# Antibody Fv design against a PemK/MazF family toxin

Target, a type II toxin-antitoxin system PemK/MazF family toxin: MNQPFPRRGEVWLADLPGDKVRPIVVMTRGTVIRYLHSVVAAPVTSTVRDIPSEVALTIEEGLLHNSAANFDNLQLVSRSRLIRRVGALSEAKIAEACRALRFSVAC

Starting Fv, numbered sequentially along each chain: VH: QVQLQESGPGLVKPSQTLSLTCTVSGGSLTDDSYSWSWIRQPPGKGLEWIGVIFYSGKTKYSPSLKSRVSISWDTSKNQFSLKLSSVTPADTAVYYCARNKNDDWTAWFDYWGQGTMVTVSS VL: QSALTQPPSVSGTPGQSVTISCAGANNKISKYDPVSWYQQLPGTAPKLMIYKDNKRPSGIPDRFSGSKSGNTASLTISGLQAEDEADYYCASIPLPGRGVFGTGTKLTVL

Here is the predicted structure of the unmutated complex.
């Protein structure tokens, strides 16, 4: 019954409450994910705004067209709502995601 | 309206490389709404997906054919091509090119070429 | 990568409804795996009939419908006509660049 647990920087399809199934980028540190019921994630959108709180994603991260992870709309996502992994960010893209997260919360 | 047209030799000898080209009109290979696939159908058999080239030029191939298949493109001619090496009579099939209409993480094949028959025979 | 399973053949008479099933490995398709359906008339290329489980492209008659229940997708053809005699294939792309077709179903109109 247990799914493979997600890791930080992976792109997963998620069944988000009040929304459609959409890709999300897992940001919760991987060392603790298996002990947590939920992860912090940025949802992915095909409506790209090219702003500092977004991270560009493409087929290299598992998206079929140009997309963006939206750090202005961080979600707490239950692990039970994660469907399957479709891709992952490189270490360079994870660093970009950390900068976008810092920007979105003014740290 | 997009159109796809396969071209290439109809007869290939065993151990040679099968080479086909799909010419696309009415659309652009680099439009991120679409990806471009090769699919084949042996006589009297079902459809088998071979591989895809994405709008970025990145490729992915069926695991069963990956060691023998290469897909490439020439975006200035709006063409993408299939090479299948070391062919045997089991590779005899109608070969189709098709456009994938992309949606987030999935797709479907919304336009197909007419198909071209390739026979592998001594 | 595993093929999607379809019955080899189905038949019906004009005016009836027929249903063609499509199941993944171990006869399962998750509710999150979108399925598309293709009609192949003799000697022609496949044509898209249904996408995303139940959506029809423009120009496809509404007597063609798709559904998914549990782990099985279905194509239903109501008001069967002689021109519907064809091979039908389901397909799914569960991961980017990982397309898979069903085994195909020959529909005979008696």
């Amino acid at each position: 019954m247990n799914q493979p647990f997600p890791r930080r920087g992976e792109v997963w399809l998620a069944d988000l409450p009040g929304d459609k199934v959409r890709p999300i980028v897992v940001m919760t540190r991987g060392t603790v994910i298996r002990y947590l019921h939920s992860v912090v994630a940025a949802p992915v959108t095909s409506t790209v705004r090219d702003i500092p709180s977004e991270v560009a994603l493409t087929i290299e991260e598992g998206l079929l067209h140009n997309s963006a992870a939206n750090f202005d709309n961080l979600q707490l996502v239950s692990r039970s709502r994660l469907i399957r992994r479709v891709g992952a960010l490189s270490e360079a893209k994870i660093a970009e995601a950390c900068r976008a997260l810092r920007f979105s919360v003014a740290c | 309206q997009v159109q796809l047209q396969e071209s290439g030799p109809g007869l290939v000898k065993p151990s040679q490389t099968l080479s086909l080209t799909c010419t696309v009109s009415g659309g652009s290979l680099t439009d991120d709404s679409y990806s471009w696939s090769w699919i084949r159908q042996p006589p009297g058999k079902g459809l088998e997906w071979i591989g895809v080239i994405f709008y970025s030029g990145k490729t992915k191939y069926s695991p069963s054919l990956k060691s023998r298949v290469s897909i490439s493109w020439d975006t200035s001619k709006n063409q993408f091509s299939l090479k299948l090496s070391s062919v045997t009579p089991a590779d005899t099939a109608v070969y189709y090119c098709a456009r994938n209409k992309n949606d987030d993480w999935t797709a479907w094949f919304d336009y197909w070429g007419q198909g071209t028959m390739v026979t592998v025979s001594s | 990568q595993s093929a999607l399973t379809q019955p080899p053949s189905v038949s019906g008479t004009p005016g009836q409804s027929v249903t063609i099933s499509c199941a993944g490995a171990n006869n399962k398709i998750s509710k999150y795996d979108p399925v598309s359906w293709y009609q192949q008339l003799p000697g022609t290329a496949p044509k898209l009939m249904i996408y995303k489980d139940n959506k029809r492209p423009s120009g496809i008659p509404d007597r063609f419908s798709g559904s998914k229940s549990g782990n099985t997708a279905s194509l239903t053809i109501s008001g069967l006509q002689a021109e519907d005699e064809a091979d039908y294939y389901c397909a799914s792309i569960p991961l980017p660049g990982r397309g898979v077709f069903g085994t195909g179903t020959k529909l005979t109109v008696l």

All structures and binding changes here were computed, not measured.

1. Heavy-chain N102H replaced a CDR-H3 asparagine that lay against target L64 and hydrogen-bonded to its backbone. Predicted binding was about unchanged, so the starting design remained the template. Histidine still touched L64, but heavy-chain residues 102 and 104 both lost their hydrogen bonds to it, suggesting that these were dispensable.

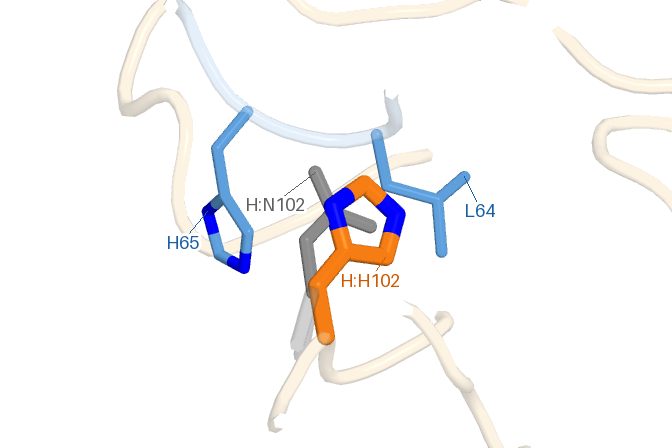
Heavy-chain N102H beside target L64 and H65, with the old side chain gray, the new one orange and target residues blue. These views use one predicted model apiece and draw its polar contacts as dashes; the discussion ignores those that don't recur across predictions.

2. Heavy-chain Y55F removed the hydroxyl from a CDR-H2 tyrosine that rested on target H65 and N66 and hydrogen-bonded to the latter. The mutation was predicted to weaken binding. Phenylalanine kept the packing and also reached target L64, so the missing hydrogen bonds were the likely cost.

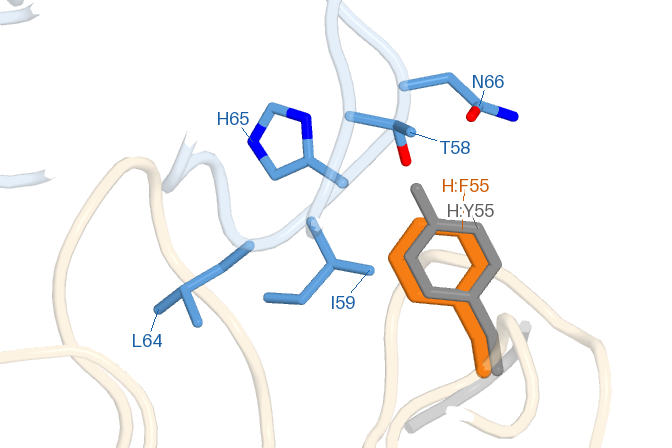
Heavy-chain Y55F with target L64, H65 and N66.

3. Light-chain R98I changed a CDR-L3 arginine that had no consistent target contact. Modelled binding stayed level, and the template was retained. Isoleucine made no lasting contact either, while light-chain P96 shifted from target L64 to V86.

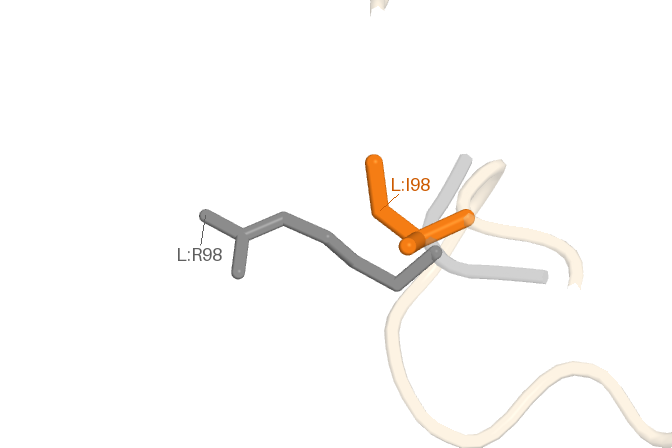
Light-chain R98I, with no target residue near enough to show.

4. Light-chain L95F enlarged a CDR-L3 leucine that touched target V86. This made little difference to predicted binding. The ring found no steady partner, which suggested that this template depended little on that contact.

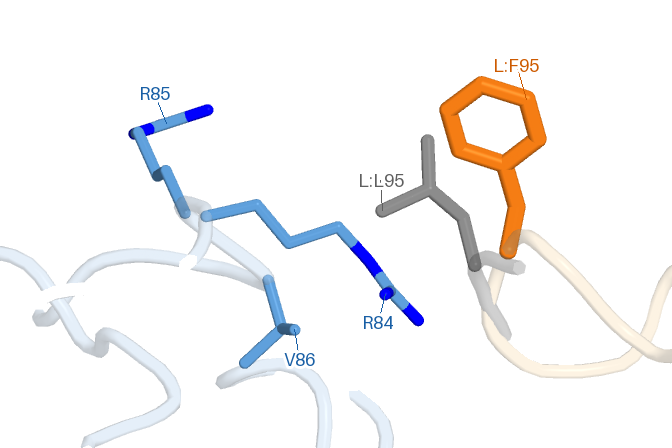
Light-chain L95F near target R84, R85 and V86.

5. Heavy-chain T30S (CDR-H1), N102H and W108Y (both CDR-H3) came together; of the old residues, only N102 engaged the target, at L64. The candidate was predicted to strengthen binding and became the template. H102 kept both the packing and the hydrogen bond, heavy-chain W105 traded target L13 for V44 and T45, and heavy-chain Y55 bonded to the backbone of target I59. CDR-H3 may have settled better, but no single mutation could be credited, and N102H alone had been neutral.

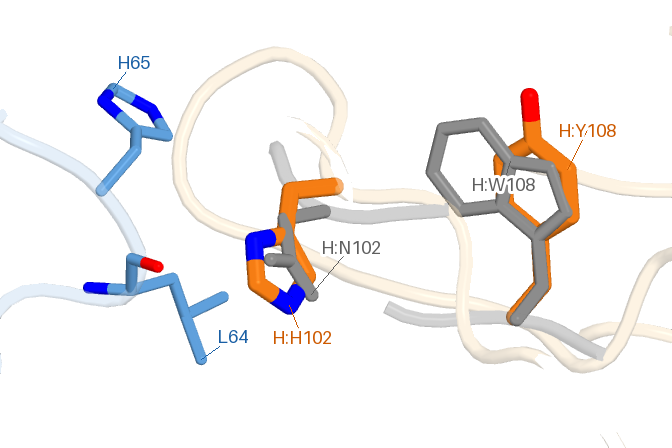
Heavy-chain N102H and W108Y with target L64 and H65.

6. Heavy-chain Y55H put a smaller ring where tyrosine now contacted target I59, H65 and N66. Binding was predicted to weaken. Histidine only grazed N66, and heavy-chain D32 lost its bond to that residue's backbone. The shorter side chain probably could not reach the tyrosine's partners.

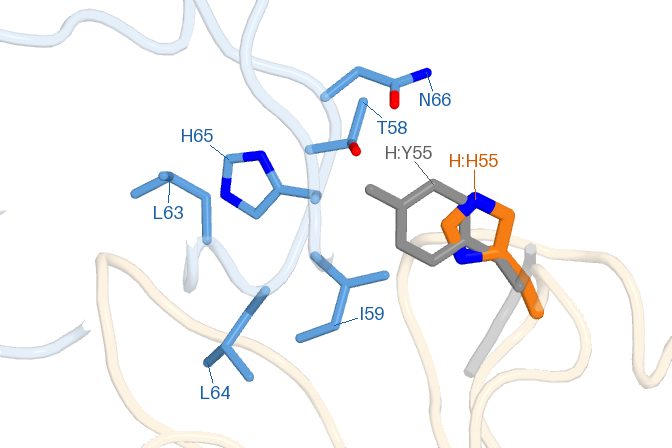
Heavy-chain Y55H with target I59, H65 and N66.

7. Heavy-chain D104S removed a CDR-H3 carboxylate that formed a salt bridge with target K20. The model predicted weaker binding. Serine bonded through its backbone to target H65, while heavy-chain W105 left target V44, T45 and H65 for L13. The charge pair likely both attracted the target and positioned the loop.

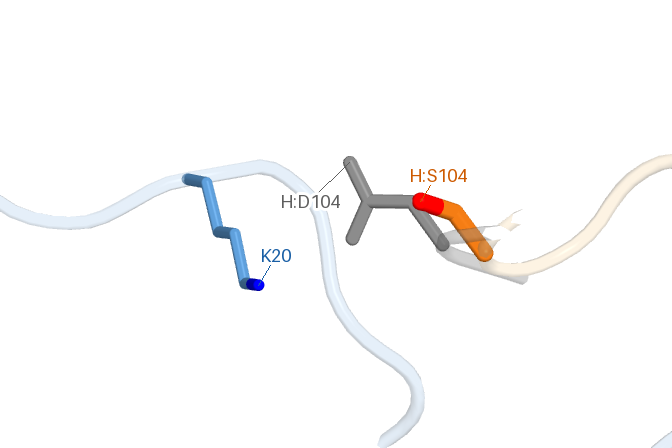
Heavy-chain D104S beside target K20.

8. Heavy-chain Y55I and A107T were combined with light-chain P94T. Y55 had contacted target I59, H65 and N66, A107 in CDR-H3 had brushed target L64, and the backbone of P94 in CDR-L3 had bonded to target R84. Predicted binding held roughly steady, and the template stayed. I55 and T94 had no stable contacts, and T107 remained marginal. New packing, including heavy-chain W105 on target R22, may have compensated, but the contacts did not clearly explain why losing the tyrosine was tolerated.

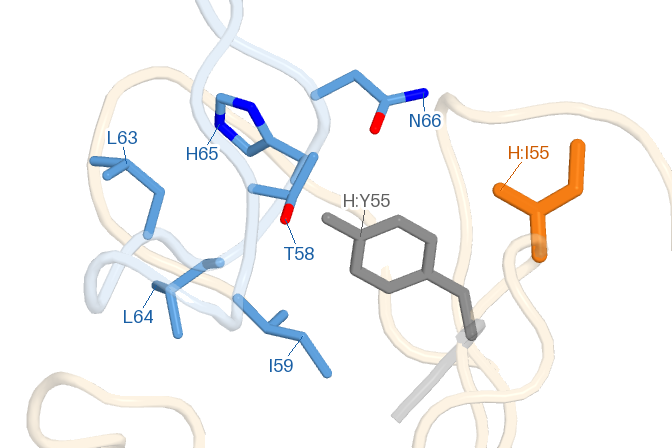
Heavy-chain Y55I with target I59, H65 and N66.

9. Heavy-chain D32E accompanied light-chain P94V and P96D. In CDR-H1, D32 had touched target H65 and hydrogen-bonded to both the backbone and side chain of target N66; in CDR-L3, P94 had bonded to target R84 and P96 had rested on target I59 and L64. Together they were predicted to weaken binding. E32 kept only the side-chain bond, V94 lost contact, and D96 skimmed the surface. Poorer hydrogen-bond geometry or a charge beside nonpolar residues could have been responsible.

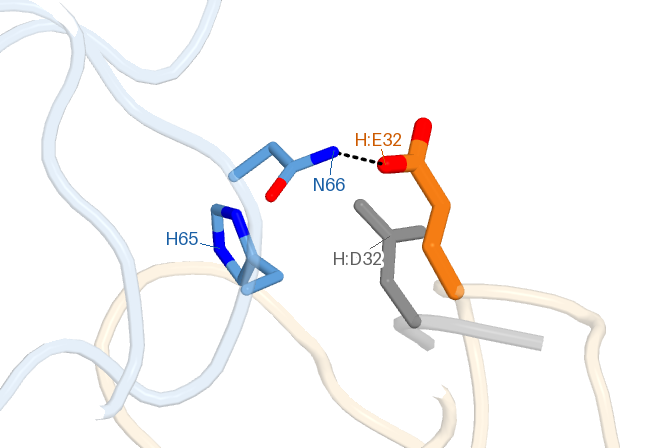
Heavy-chain D32E beside target H65 and N66.

10. Heavy-chain K58L came with light-chain P96L and G97N. K58 in CDR-H2 had lain along target I59 and formed a salt bridge with target E60, P96 had touched target I59 and L64, and G97 had no regular partner. Predicted binding weakened sharply. L58 retained only I59, L96 just reached target G62, and N97 added no contact. The lost charge pair and a reshaped CDR-L3 were both plausible causes.

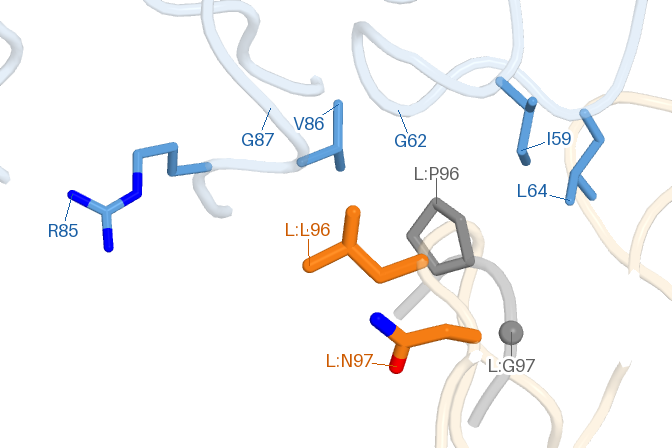
Light-chain P96L and G97N near target I59, G62, L64 and V86.

11. Heavy-chain D32S and F54L and light-chain L95V shortened three side chains. D32 had engaged target H65 and N66, F54 in CDR-H2 had covered target I59 and L64, and L95 had leaned on target R84. The candidate was predicted to weaken binding greatly. It could not be placed reliably on the target, so no new contacts could be read; trimming three interface residues may have removed too much support.

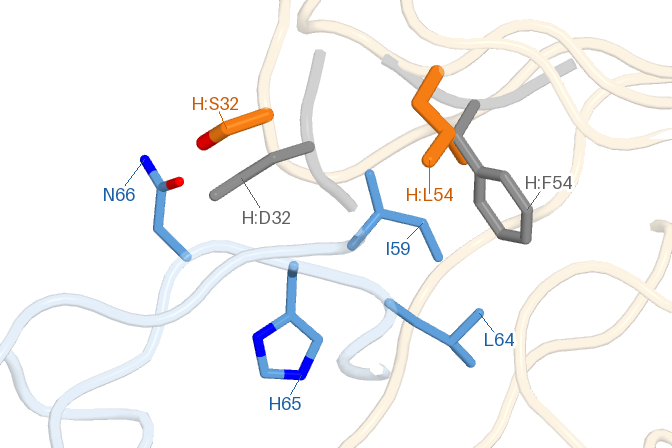
Heavy-chain D32S and F54L with target I59, L64, H65 and N66.

12. Heavy-chain Y55S kept a hydroxyl but removed the ring that met target I59, H65 and N66. Weaker binding was predicted. Serine made no lasting contact, and heavy-chain D32 lost its bond to the N66 backbone. A hydroxyl apparently helped here only when held far enough out.

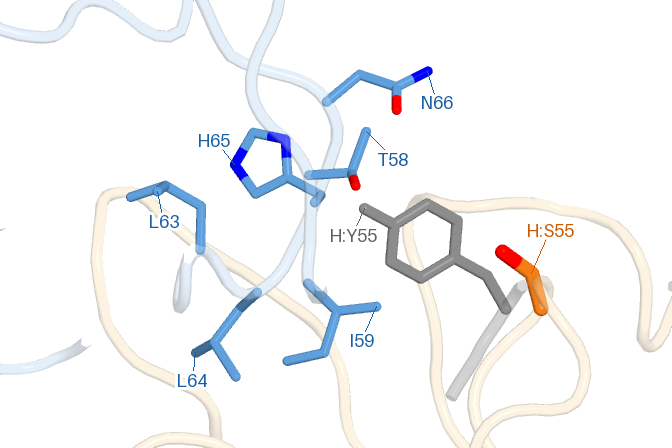
Heavy-chain Y55S with target I59, H65 and N66.

13. Light-chain R98I was made on the template from candidate 5, where the arginine still had no steady target partner. It was predicted to strengthen binding greatly, and this candidate became the template. Isoleucine also stayed off the target, but heavy-chain H102 and D104 gained contacts with target H65, and heavy-chain W105 with target R22, while three hydrogen bonds elsewhere disappeared. The effect was probably indirect, through loop packing, and the contrast with candidate 3 suggested that it depended on the heavy-chain changes.

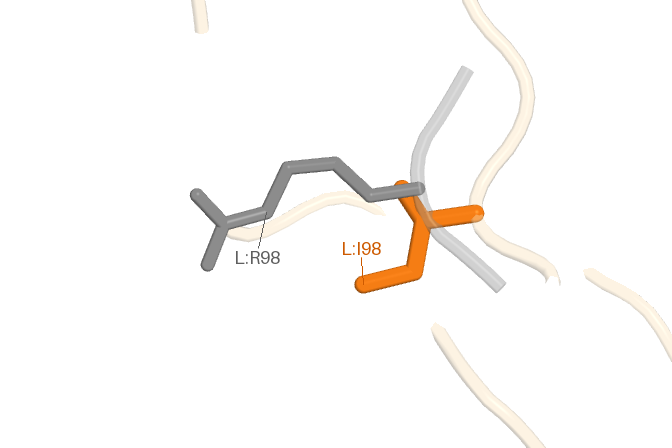
Light-chain R98I, with no target residue within drawing range.

14. Heavy-chain T106N and A107G changed two CDR-H3 residues that brushed target L64, and light-chain P96V replaced a proline now resting on target G62. A large weakening of binding was predicted. N106 and V96 made only glancing contacts, G107 had no steady one, and light-chain L95 lost its backbone bond to target R84. Adding glycine and removing proline may have loosened both loops.

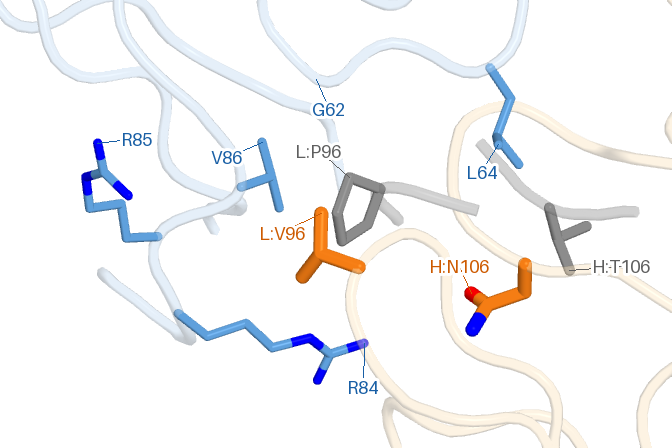
Light-chain P96V and heavy-chain T106N near target G62, L64, R84 and V86.

15. Light-chain L95Q put an amide where leucine now nestled against target L63, L64 and V86 and bonded through its backbone to target R84. This was predicted to weaken binding severely. Glutamine exchanged all of these for a bond to the backbone of target R85, likely a poor return for the hydrophobic packing. Leucine had been less engaged in the starting design, where phenylalanine was tolerated.

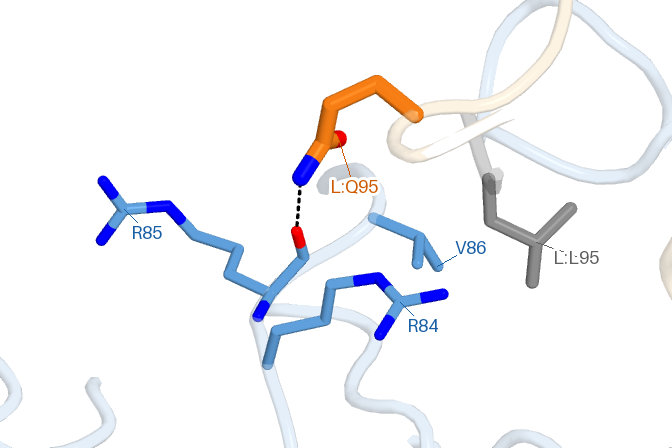
Light-chain L95Q near target R84, R85 and V86, with the old binder overlaid on the new pose.

16. Light-chain D33P removed a CDR-L1 salt bridge to target R84. Predicted binding was essentially unaltered, and the mutation was not carried forward. Proline had no steady partner, but light-chain K31 formed a salt bridge with target D15, which may have offset the loss.

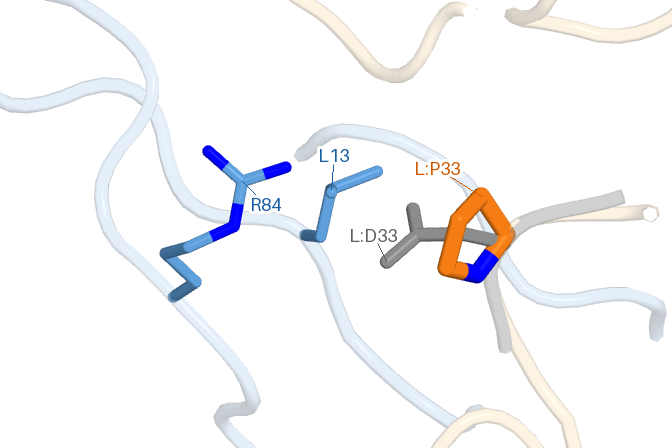
Light-chain D33P near target L13 and R84.

The best design was candidate 13, carrying heavy-chain T30S, N102H and W108Y and light-chain R98I. Its interface was modelled with confidence, and it was predicted to bind far more strongly than the starting Fv.

Final sequences: VH: QVQLQESGPGLVKPSQTLSLTCTVSGGSLSDDSYSWSWIRQPPGKGLEWIGVIFYSGKTKYSPSLKSRVSISWDTSKNQFSLKLSSVTPADTAVYYCARNKHDDWTAYFDYWGQGTMVTVSS VL: QSALTQPPSVSGTPGQSVTISCAGANNKISKYDPVSWYQQLPGTAPKLMIYKDNKRPSGIPDRFSGSKSGNTASLTISGLQAEDEADYYCASIPLPGIGVFGTGTKLTVL

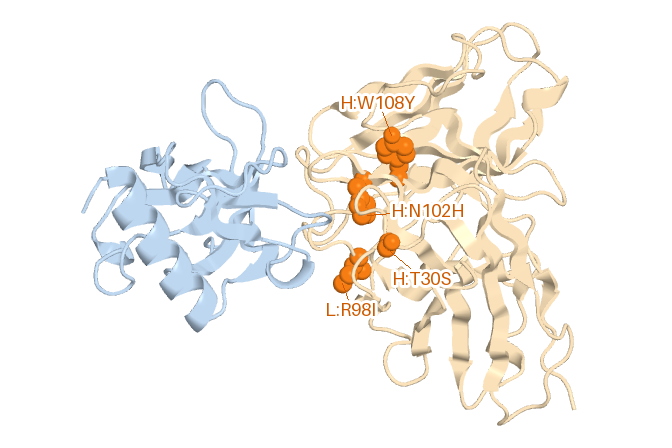
The final complex, with the target pale blue, the binder pale orange and side chains that differ from the start as orange spheres.

Overall, the predictions favored a binder that gripped target I59 to N66 with both packing and hydrogen bonds. Nonpolar heavy-chain F54 and light-chain L95 and P96 covered the hydrophobic part, heavy-chain D32 and Y55 bonded to target N66, and histidine or asparagine at heavy-chain 102 met target L64. Aromatic heavy-chain W105 and light-chain Y32 extended the footprint, while an acid at heavy-chain 104 and a base at heavy-chain 58 paired with target K20 and E60. Isoleucine at light-chain 98 was favored only alongside the heavy-chain changes, and the light-chain D33 salt bridge appeared replaceable.

The predictions disfavored replacing heavy-chain Y55 on its own, removing the charge at heavy-chain 104, or making light-chain 95 polar. Changes to heavy-chain D32, F54 and K58 and light-chain P96 also looked best avoided, although that evidence came only from combined mutations.